The target is a VRR-NUC domain-containing protein from the Bacteroidota/Chlorobiota group, and the sequence shown may be a single domain of it. Its site is a largely hydrophobic stretch of beta sheet with an open strand edge, bordered by loops and helices.

Target sequence: MRESDIQRKILKYLESQGGYAVKVVVANRSGVPDILYCLDGEFWAFEVKSPKGKQSPLQAWNQEQIEKAGGKYFVICSIEEVKQILGEYAKRKGNLQPTPN

Starting design, an 89-residue minibinder: GIVISYKNPKDDLTVKVFENKKGKKKTRSYLLLIVNKNKEALAFGLFMLDGDKLEFGPFAILKKYEKVSKAMIKKAKKAAKEYIKKLKS

All structures and binding effects described here are computed, and none is measured.

In the starting model, binder Lys39 and Ala41 in strand 4 pair with the target backbone at Lys23 and Val25. Binder Phe18, Leu31, Leu33, Phe44 and Leu46 cover the adjoining surface, which includes target Tyr20, Val22, Val24, Leu36 and Phe43. To one side, binder Ser29 and Asn20 hydrogen-bond to the backbone of target Ala69 and Gly70, at the end of a helix.

Step 1, K16M+S29W+A41Y+P58S, is computed to be strongly unfavorable against the starting design. Originally, binder Lys16 rests on target Tyr20, Ser29 on Ala69, Ala41 on Val22 and Pro58 on Trp61. The variant has no reliable placement, so its contacts are unknown. A tyrosine at binder position 41 could crowd the paired strands, but its effect cannot be separated from the other mutations.

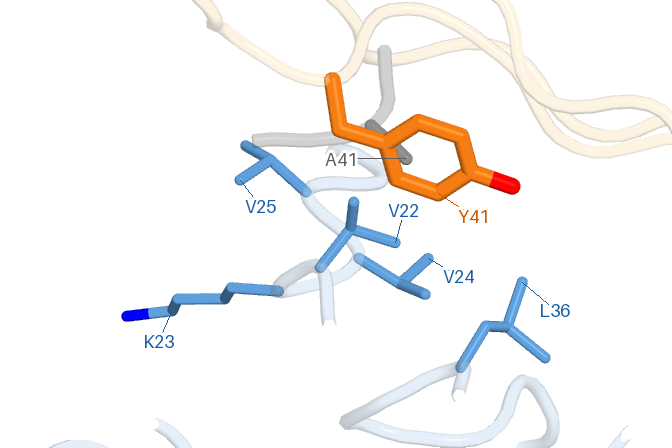
A41Y is overlaid on the earlier design's pose near target Val22, Lys23 and Val25, with the old side chain gray, the new one orange and target residues blue. Throughout, dashed lines are the polar contacts of just the one model drawn; a bond that most other predictions lack is treated as absent in the text.

Step 2 makes S29P, which is expected to give a weaker binder. Proline in binder strand 3 still touches target Ala69, but the serine's hydrogen bond to that residue's backbone is gone. Losing this bond is a likely cost, and proline's constrained backbone may also suit the strand poorly.

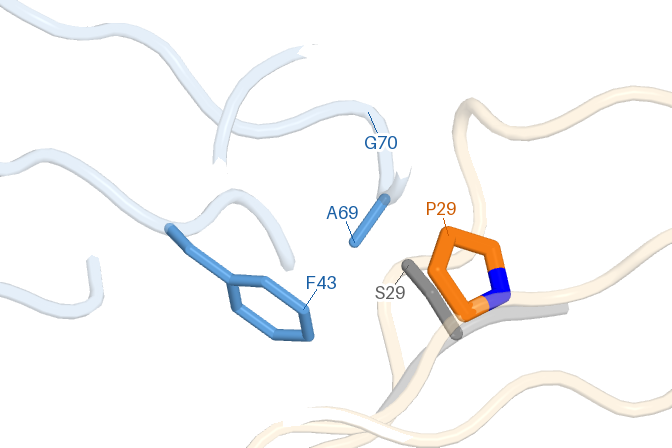
S29P is shown beside target Phe43, Ala69 and Gly70.

With F18Y+S29L+Y30W+A41R, step 3 is expected to produce a much weaker binder. Before the change, binder Phe18 lies against target Tyr20, Cys38 and Phe43, while binder Tyr30 only grazes Phe43. Afterward the docking is uncertain. Leucine at binder position 29 lacks the serine hydroxyl, and arginine at 41 brings bulk and charge toward target Val22, so several causes are plausible.

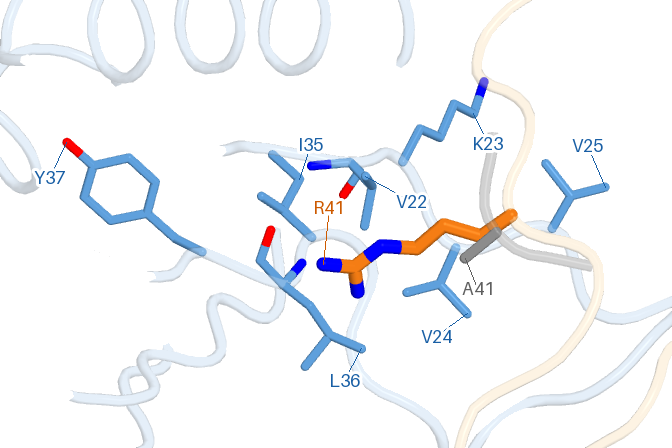
A41R is overlaid on the earlier design's pose among target Val22 to Val25 and Ile35 to Tyr37.

In step 4, E19F+K22R+Y30W+A41G is computed to be highly unfavorable, and no dependable complex emerges. Binder Glu19 and Tyr30 start with only marginal contacts, and binder Lys22 leans on target Glu42. Glycine at binder position 41 removes the methyl group that meets target Val22 and may loosen the pairing strand, although this combination does not isolate it.

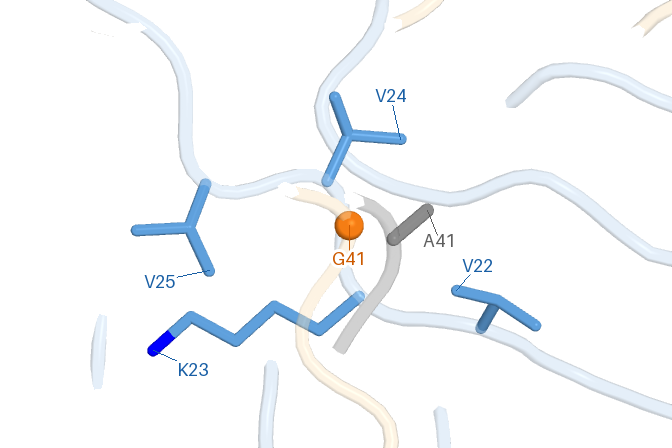
A41G is shown along target Val22, Lys23, Val24 and Val25.

Step 5 introduces L31Q+L62I, and the variant is expected to be a far weaker binder. Binder Leu31 in strand 3 normally covers target Phe43, and binder Leu62 reaches from a loop to target Val26. The variant cannot be placed with confidence. A polar amide against an aromatic ring seems a greater disturbance than exchanging leucine for its isomer, but either could contribute.

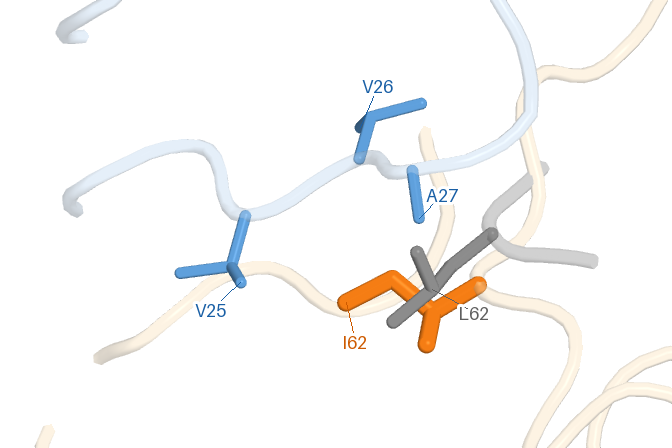
L62I is shown near target Val25, Val26 and Ala27.

Y30L, in step 6, is computed to be about neutral and is not carried forward. The binder's strand 3 tyrosine only brushes target Phe43, and leucine makes no lasting contact with the target. This position appears to contribute little to the interface.

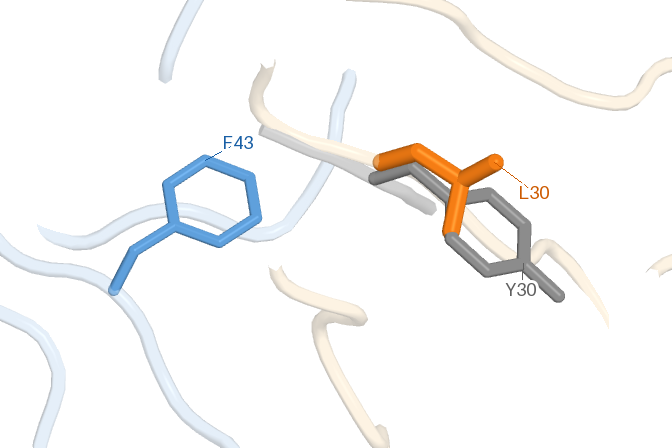
Y30L is shown with target Phe43.

Step 7 combines N20F+K22Y+S29W+K39Y and is computed to be very unfavorable. Aromatic rings replace polar binder residues: Asn20 and Ser29, which bond to the target backbone, Lys22, which touches target Glu42, and Lys39, which forms a salt bridge with target Glu15. No trustworthy binding geometry results. Lost polar interactions and added bulk may both be responsible.

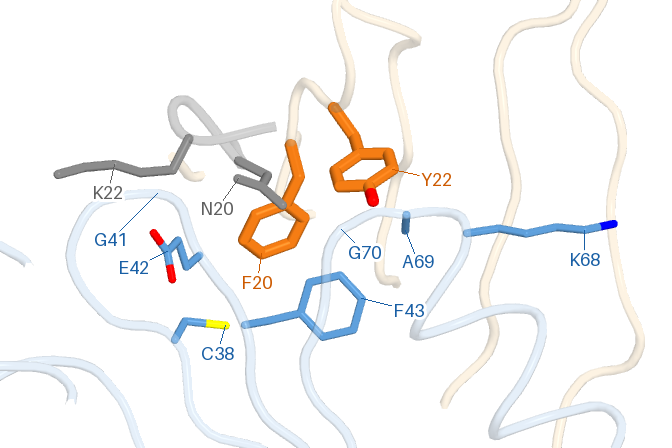
N20F+K22Y is shown around target Gly41, Glu42, Phe43 and Gly70.

The step 8 variant, V35W+L46Y, is expected to be a weaker binder. Binder Trp35 packs against target Tyr20, which valine hardly reaches, and binder Tyr46 keeps leucine's contacts with target Phe43, Ile66 and Ala69. However, binder Leu33 and Lys39 both lose their packing with Tyr20. The tryptophan may displace useful neighbors, or the new hydroxyl at 46 may fit its hydrophobic surroundings poorly.

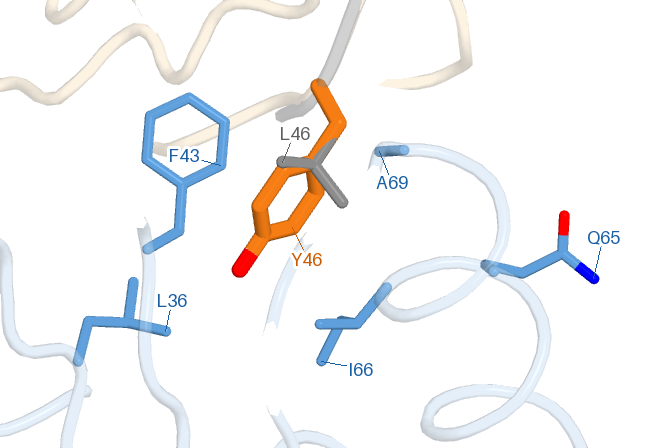
L46Y is shown against target Phe43, Ile66 and Ala69.

For step 9, Y30G+V35K+K39M+A41G is computed to be strongly unfavorable, leaving the binder's position unresolved. Methionine cannot reproduce the salt bridge from binder Lys39 to target Glu15, and lysine at binder position 35 puts a charge near target Tyr20 and Val22. Glycines in strands 3 and 4 could also destabilize the binder's own sheet.

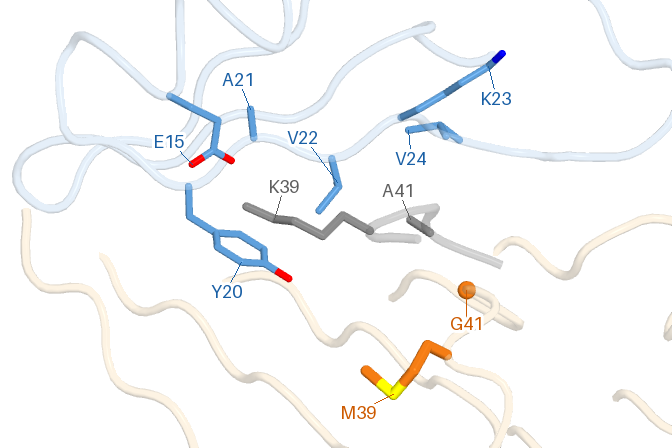
K39M+A41G is overlaid on the earlier design's pose beside target Glu15, Tyr20, Val22 and Lys23.

Step 10 makes L62D, which is expected to give a stronger binder and replaces the starting design as the running best. Aspartate in this binder loop keeps leucine's contact with target Val26, and binder Leu42 gains packing against target Val25. A short, polar side chain may suit the loop and let the nearby strand settle closer, though the contacts at position 62 do not themselves explain the gain.

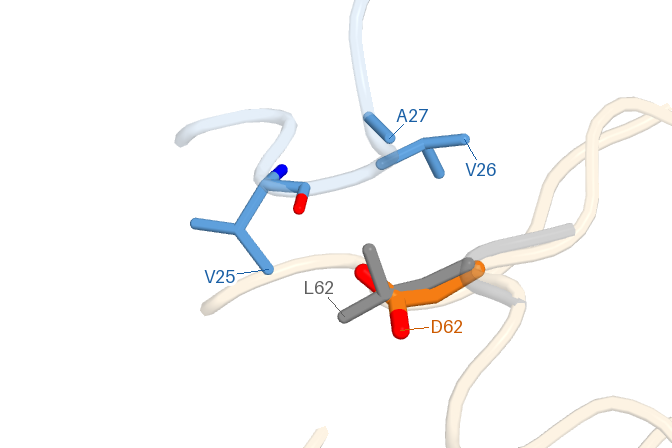
L62D is shown near target Val25, Val26 and Ala27.

In step 11, A41F+L46R is expected to yield a much weaker binder than the new running best. No credible pose is found. Phenylalanine would have to fit where the binder's small Ala41 meets target Val22, while arginine brings a charge to where binder Leu46 covers target Phe43, Ile66 and Ala69. Either mismatch could disrupt the interface.

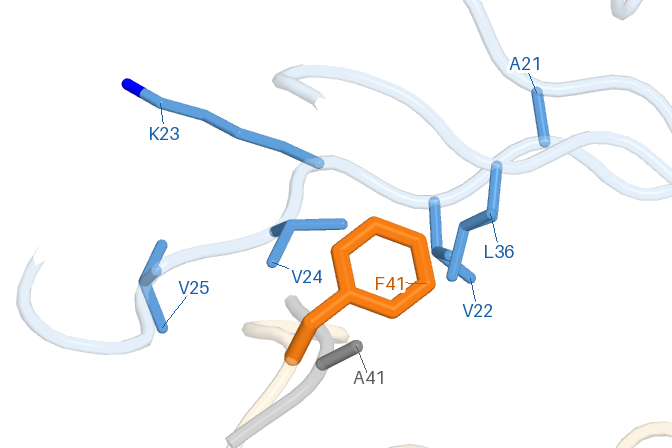
A41F is overlaid on the earlier design's pose near target Val22, Val24 and Leu36.

Step 12, A41L+I61V, is computed to be highly unfavorable and also leaves the docking uncertain. Binder Ile61 in strand 5 has only a glancing contact with target Val26, and valine is a conservative replacement. Suspicion therefore falls on the larger side chain at binder position 41, beside the backbone bonds to target Lys23 and Val25, although this remains an inference.

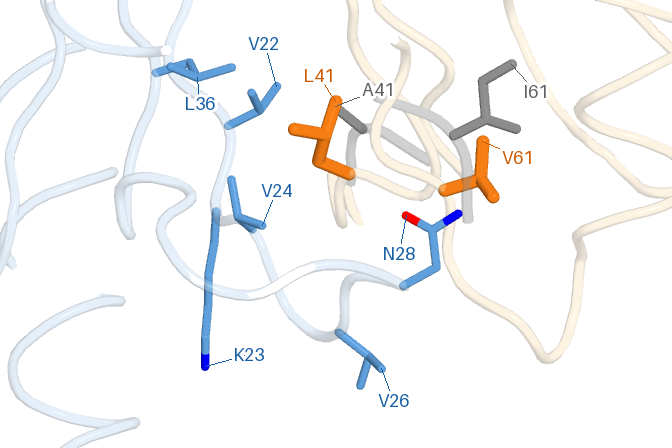
A41L+I61V is shown with target Val22, Val24, Val26 and Asn28.

Step 13 brings F44Y+L49F, which is computed to be favorable, and both mutations join the running best. Binder Tyr44 in strand 4 retains phenylalanine's packing against target Val24, Val32, Pro33 and Leu36 and adds a hydrogen bond to target Asn62. Binder Ile61 also gains a backbone hydrogen bond to target Asn28. Binder position 49 has no stable target contact before or after, so tyrosine is the likelier contributor, though the pair is not separated.

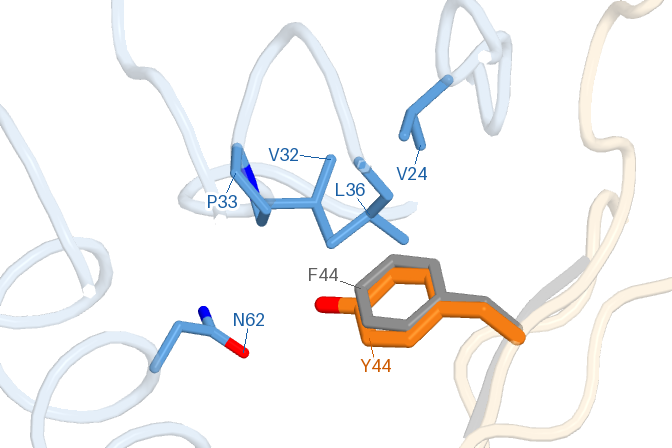
F44Y is shown among target Val24, Val32, Pro33, Leu36 and Asn62.

With Y44V in step 14, the design is expected to be a weaker binder, so Tyr44 stays. Valine still reaches target Val24, Val32 and Leu36 but loses Pro33 and the bond to Asn62. Backbone hydrogen bonds also disappear from binder Phe59 to target Arg29 and from binder Ile61 and Lys63 to target Asn28. This suggests that the ring both fills the hydrophobic patch and helps seat the neighboring target loop.

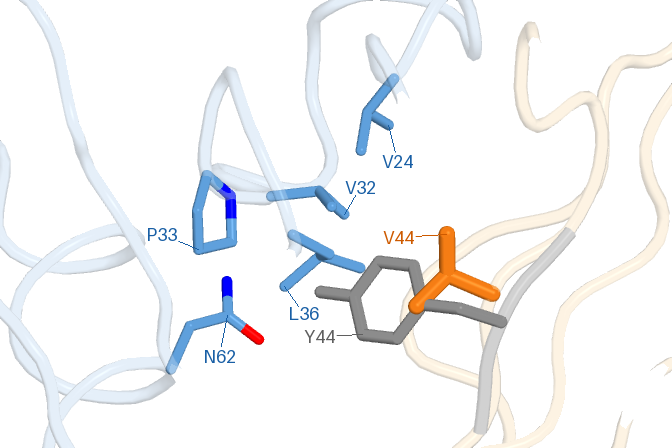
Y44V is shown among target Val24, Val32, Pro33, Leu36 and Asn62.

Step 15 applies I2P+G23M+F59L+A80L, a set that is computed to be favorable and becomes part of the running best. Binder Met23 extends from a loop onto target Ala69 and Gly70, where glycine has no steady contact. Binder Leu59 keeps the backbone bond to target Arg29, and binder Pro58 gains contact with target Gln65. Binder positions 2 and 80 remain outside the interface. The methionine's added coverage is a plausible explanation, but effects on the binder's fold may matter too.

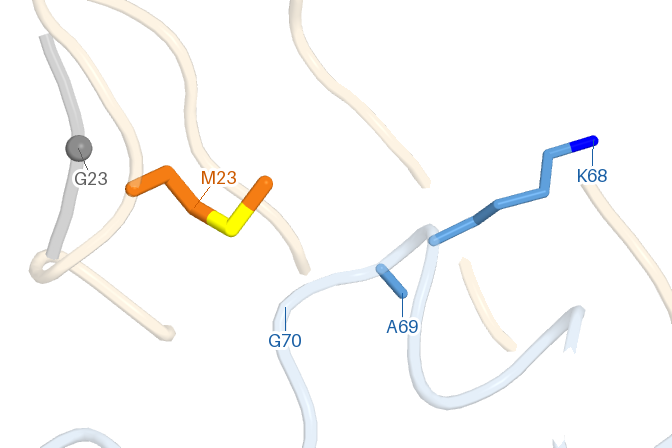
G23M is shown beside target Lys68, Ala69 and Gly70.

E40D, in step 16, is expected to leave binding essentially unchanged, and the running best keeps Glu40. Both acidic side chains in binder strand 4 lie against target Val25, so this contact apparently does not need glutamate's extra length.

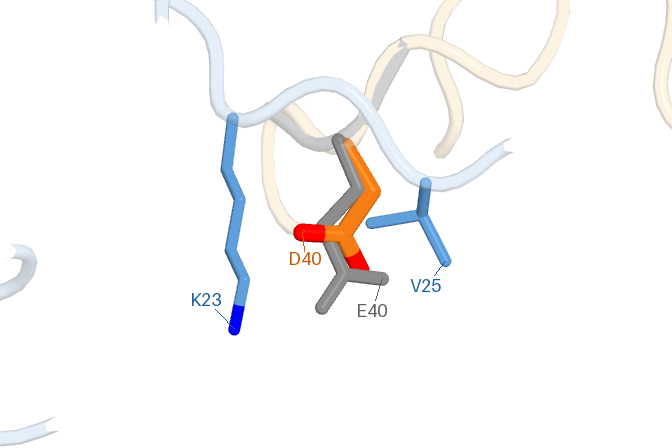
E40D is shown next to target Lys23 and Val25.

In step 17, S29L+K39E is computed to be strongly unfavorable. Binder Glu39 hydrogen-bonds to target Tyr20 but gives up lysine's packing there, its salt bridge with target Glu15 and its backbone pairing with target Lys23. Binder Leu29 touches target Phe43, Ala69 and Gly70 without the serine's hydrogen bond. Binder Met23 loses its packing, and binder Asn20 shifts its bond from target Gly70 to Gly41. New contacts from binder Lys16 to target Tyr20 and binder Phe18 to target Phe43 do not compensate. Repulsion from Glu15 and crowding at the helix end are both reasonable suspects.

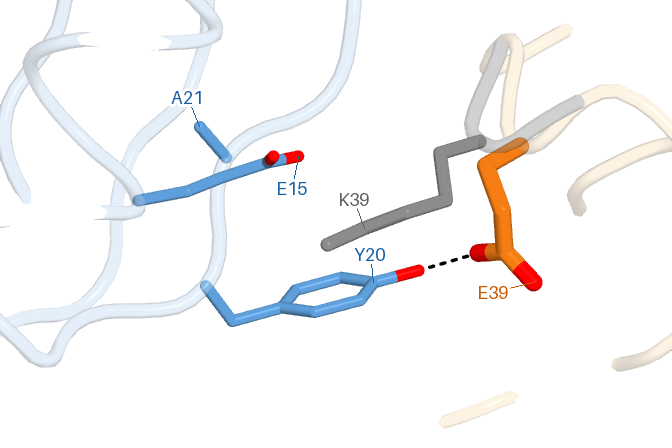
K39E is shown with target Glu15, Tyr20 and Ala21.

Step 18, N20E+L31V+K39E+A60I, is expected to give a far weaker binder, with no reliable model of the complex. Glutamate cannot donate a side-chain hydrogen bond as binder Asn20 can to target Gly70, and at binder position 39 it would face the like charge of target Glu15. Valine shortens the binder's reach toward target Phe43, while isoleucine adds bulk near target Val26, Arg29 and Val32. Their individual shares are unknown.

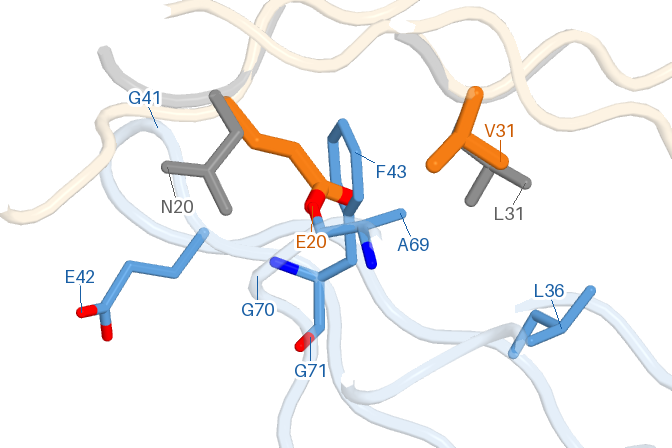
N20E+L31V is overlaid on the earlier design's pose near target Gly41, Phe43, Ala69 and Gly70.

Step 19 makes K21Y, which is computed to be roughly neutral and is not kept. Lysine in this binder loop scarcely meets target Gly41, whereas tyrosine packs against it and pairs with its backbone. Binder Lys22 also gains a hydrogen bond to the backbone of target Asp40. The contacts do not explain why these additions bring no predicted benefit.

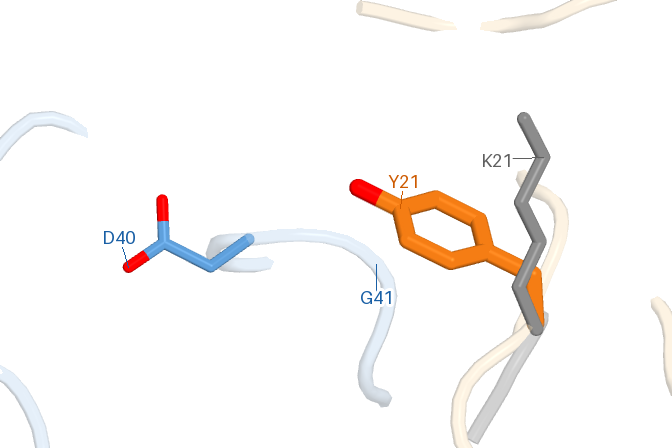
K21Y is shown beside target Asp40 and Gly41.

The best design overall is the one from step 15. It carries I2P+G23M+F44Y+L49F+F59L+L62D+A80L and is expected to be a much stronger binder than the starting design, with a confidently modelled interface.

Final sequence: GPVISYKNPKDDLTVKVFENKKMKKKTRSYLLLIVNKNKEALAYGLFMFDGDKLEFGPLAIDKKYEKVSKAMIKKAKKALKEYIKKLKS

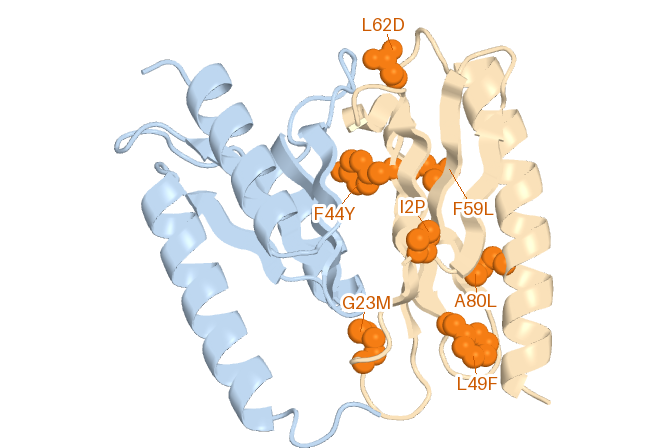
The whole final complex is shown with the target pale blue, the binder pale orange and the side chains that differ from the start as orange spheres.

For this target, the predictions favor a binder strand paired with the backbone of target Lys23 and Val25, with alanine at binder position 41 and lysine at 39 facing target Glu15. Every variant that replaces either residue is computed to be far weaker, although neither is ever changed alone. Beside that strand, the favored design keeps hydrophobic side chains at binder positions 18, 31, 33 and 46, covering target Tyr20, Val22, Phe43 and Ile66. At binder position 44, the predictions prefer tyrosine, whose ring covers target Val24, Val32, Pro33 and Leu36 while its hydroxyl can reach Asn62.

Around the rim, they favor small hydrogen-bond donors, binder Ser29 and Asn20, for the backbone of target Ala69 and Gly70, with binder Met23 as a possible aid. Aspartate is preferred to leucine at binder position 62, where the final model also shows a hydrogen bond to the backbone of target Ala27. Binder positions 21, 30 and 40 tolerate the single mutations tried. The predictions argue directly against proline at binder position 29 and valine at 44. On the less certain evidence of combined mutations, they also discourage glycine or bulk at 41, bulk at 29, loss of the positive charge at 39, and polar or charged groups over target Phe43.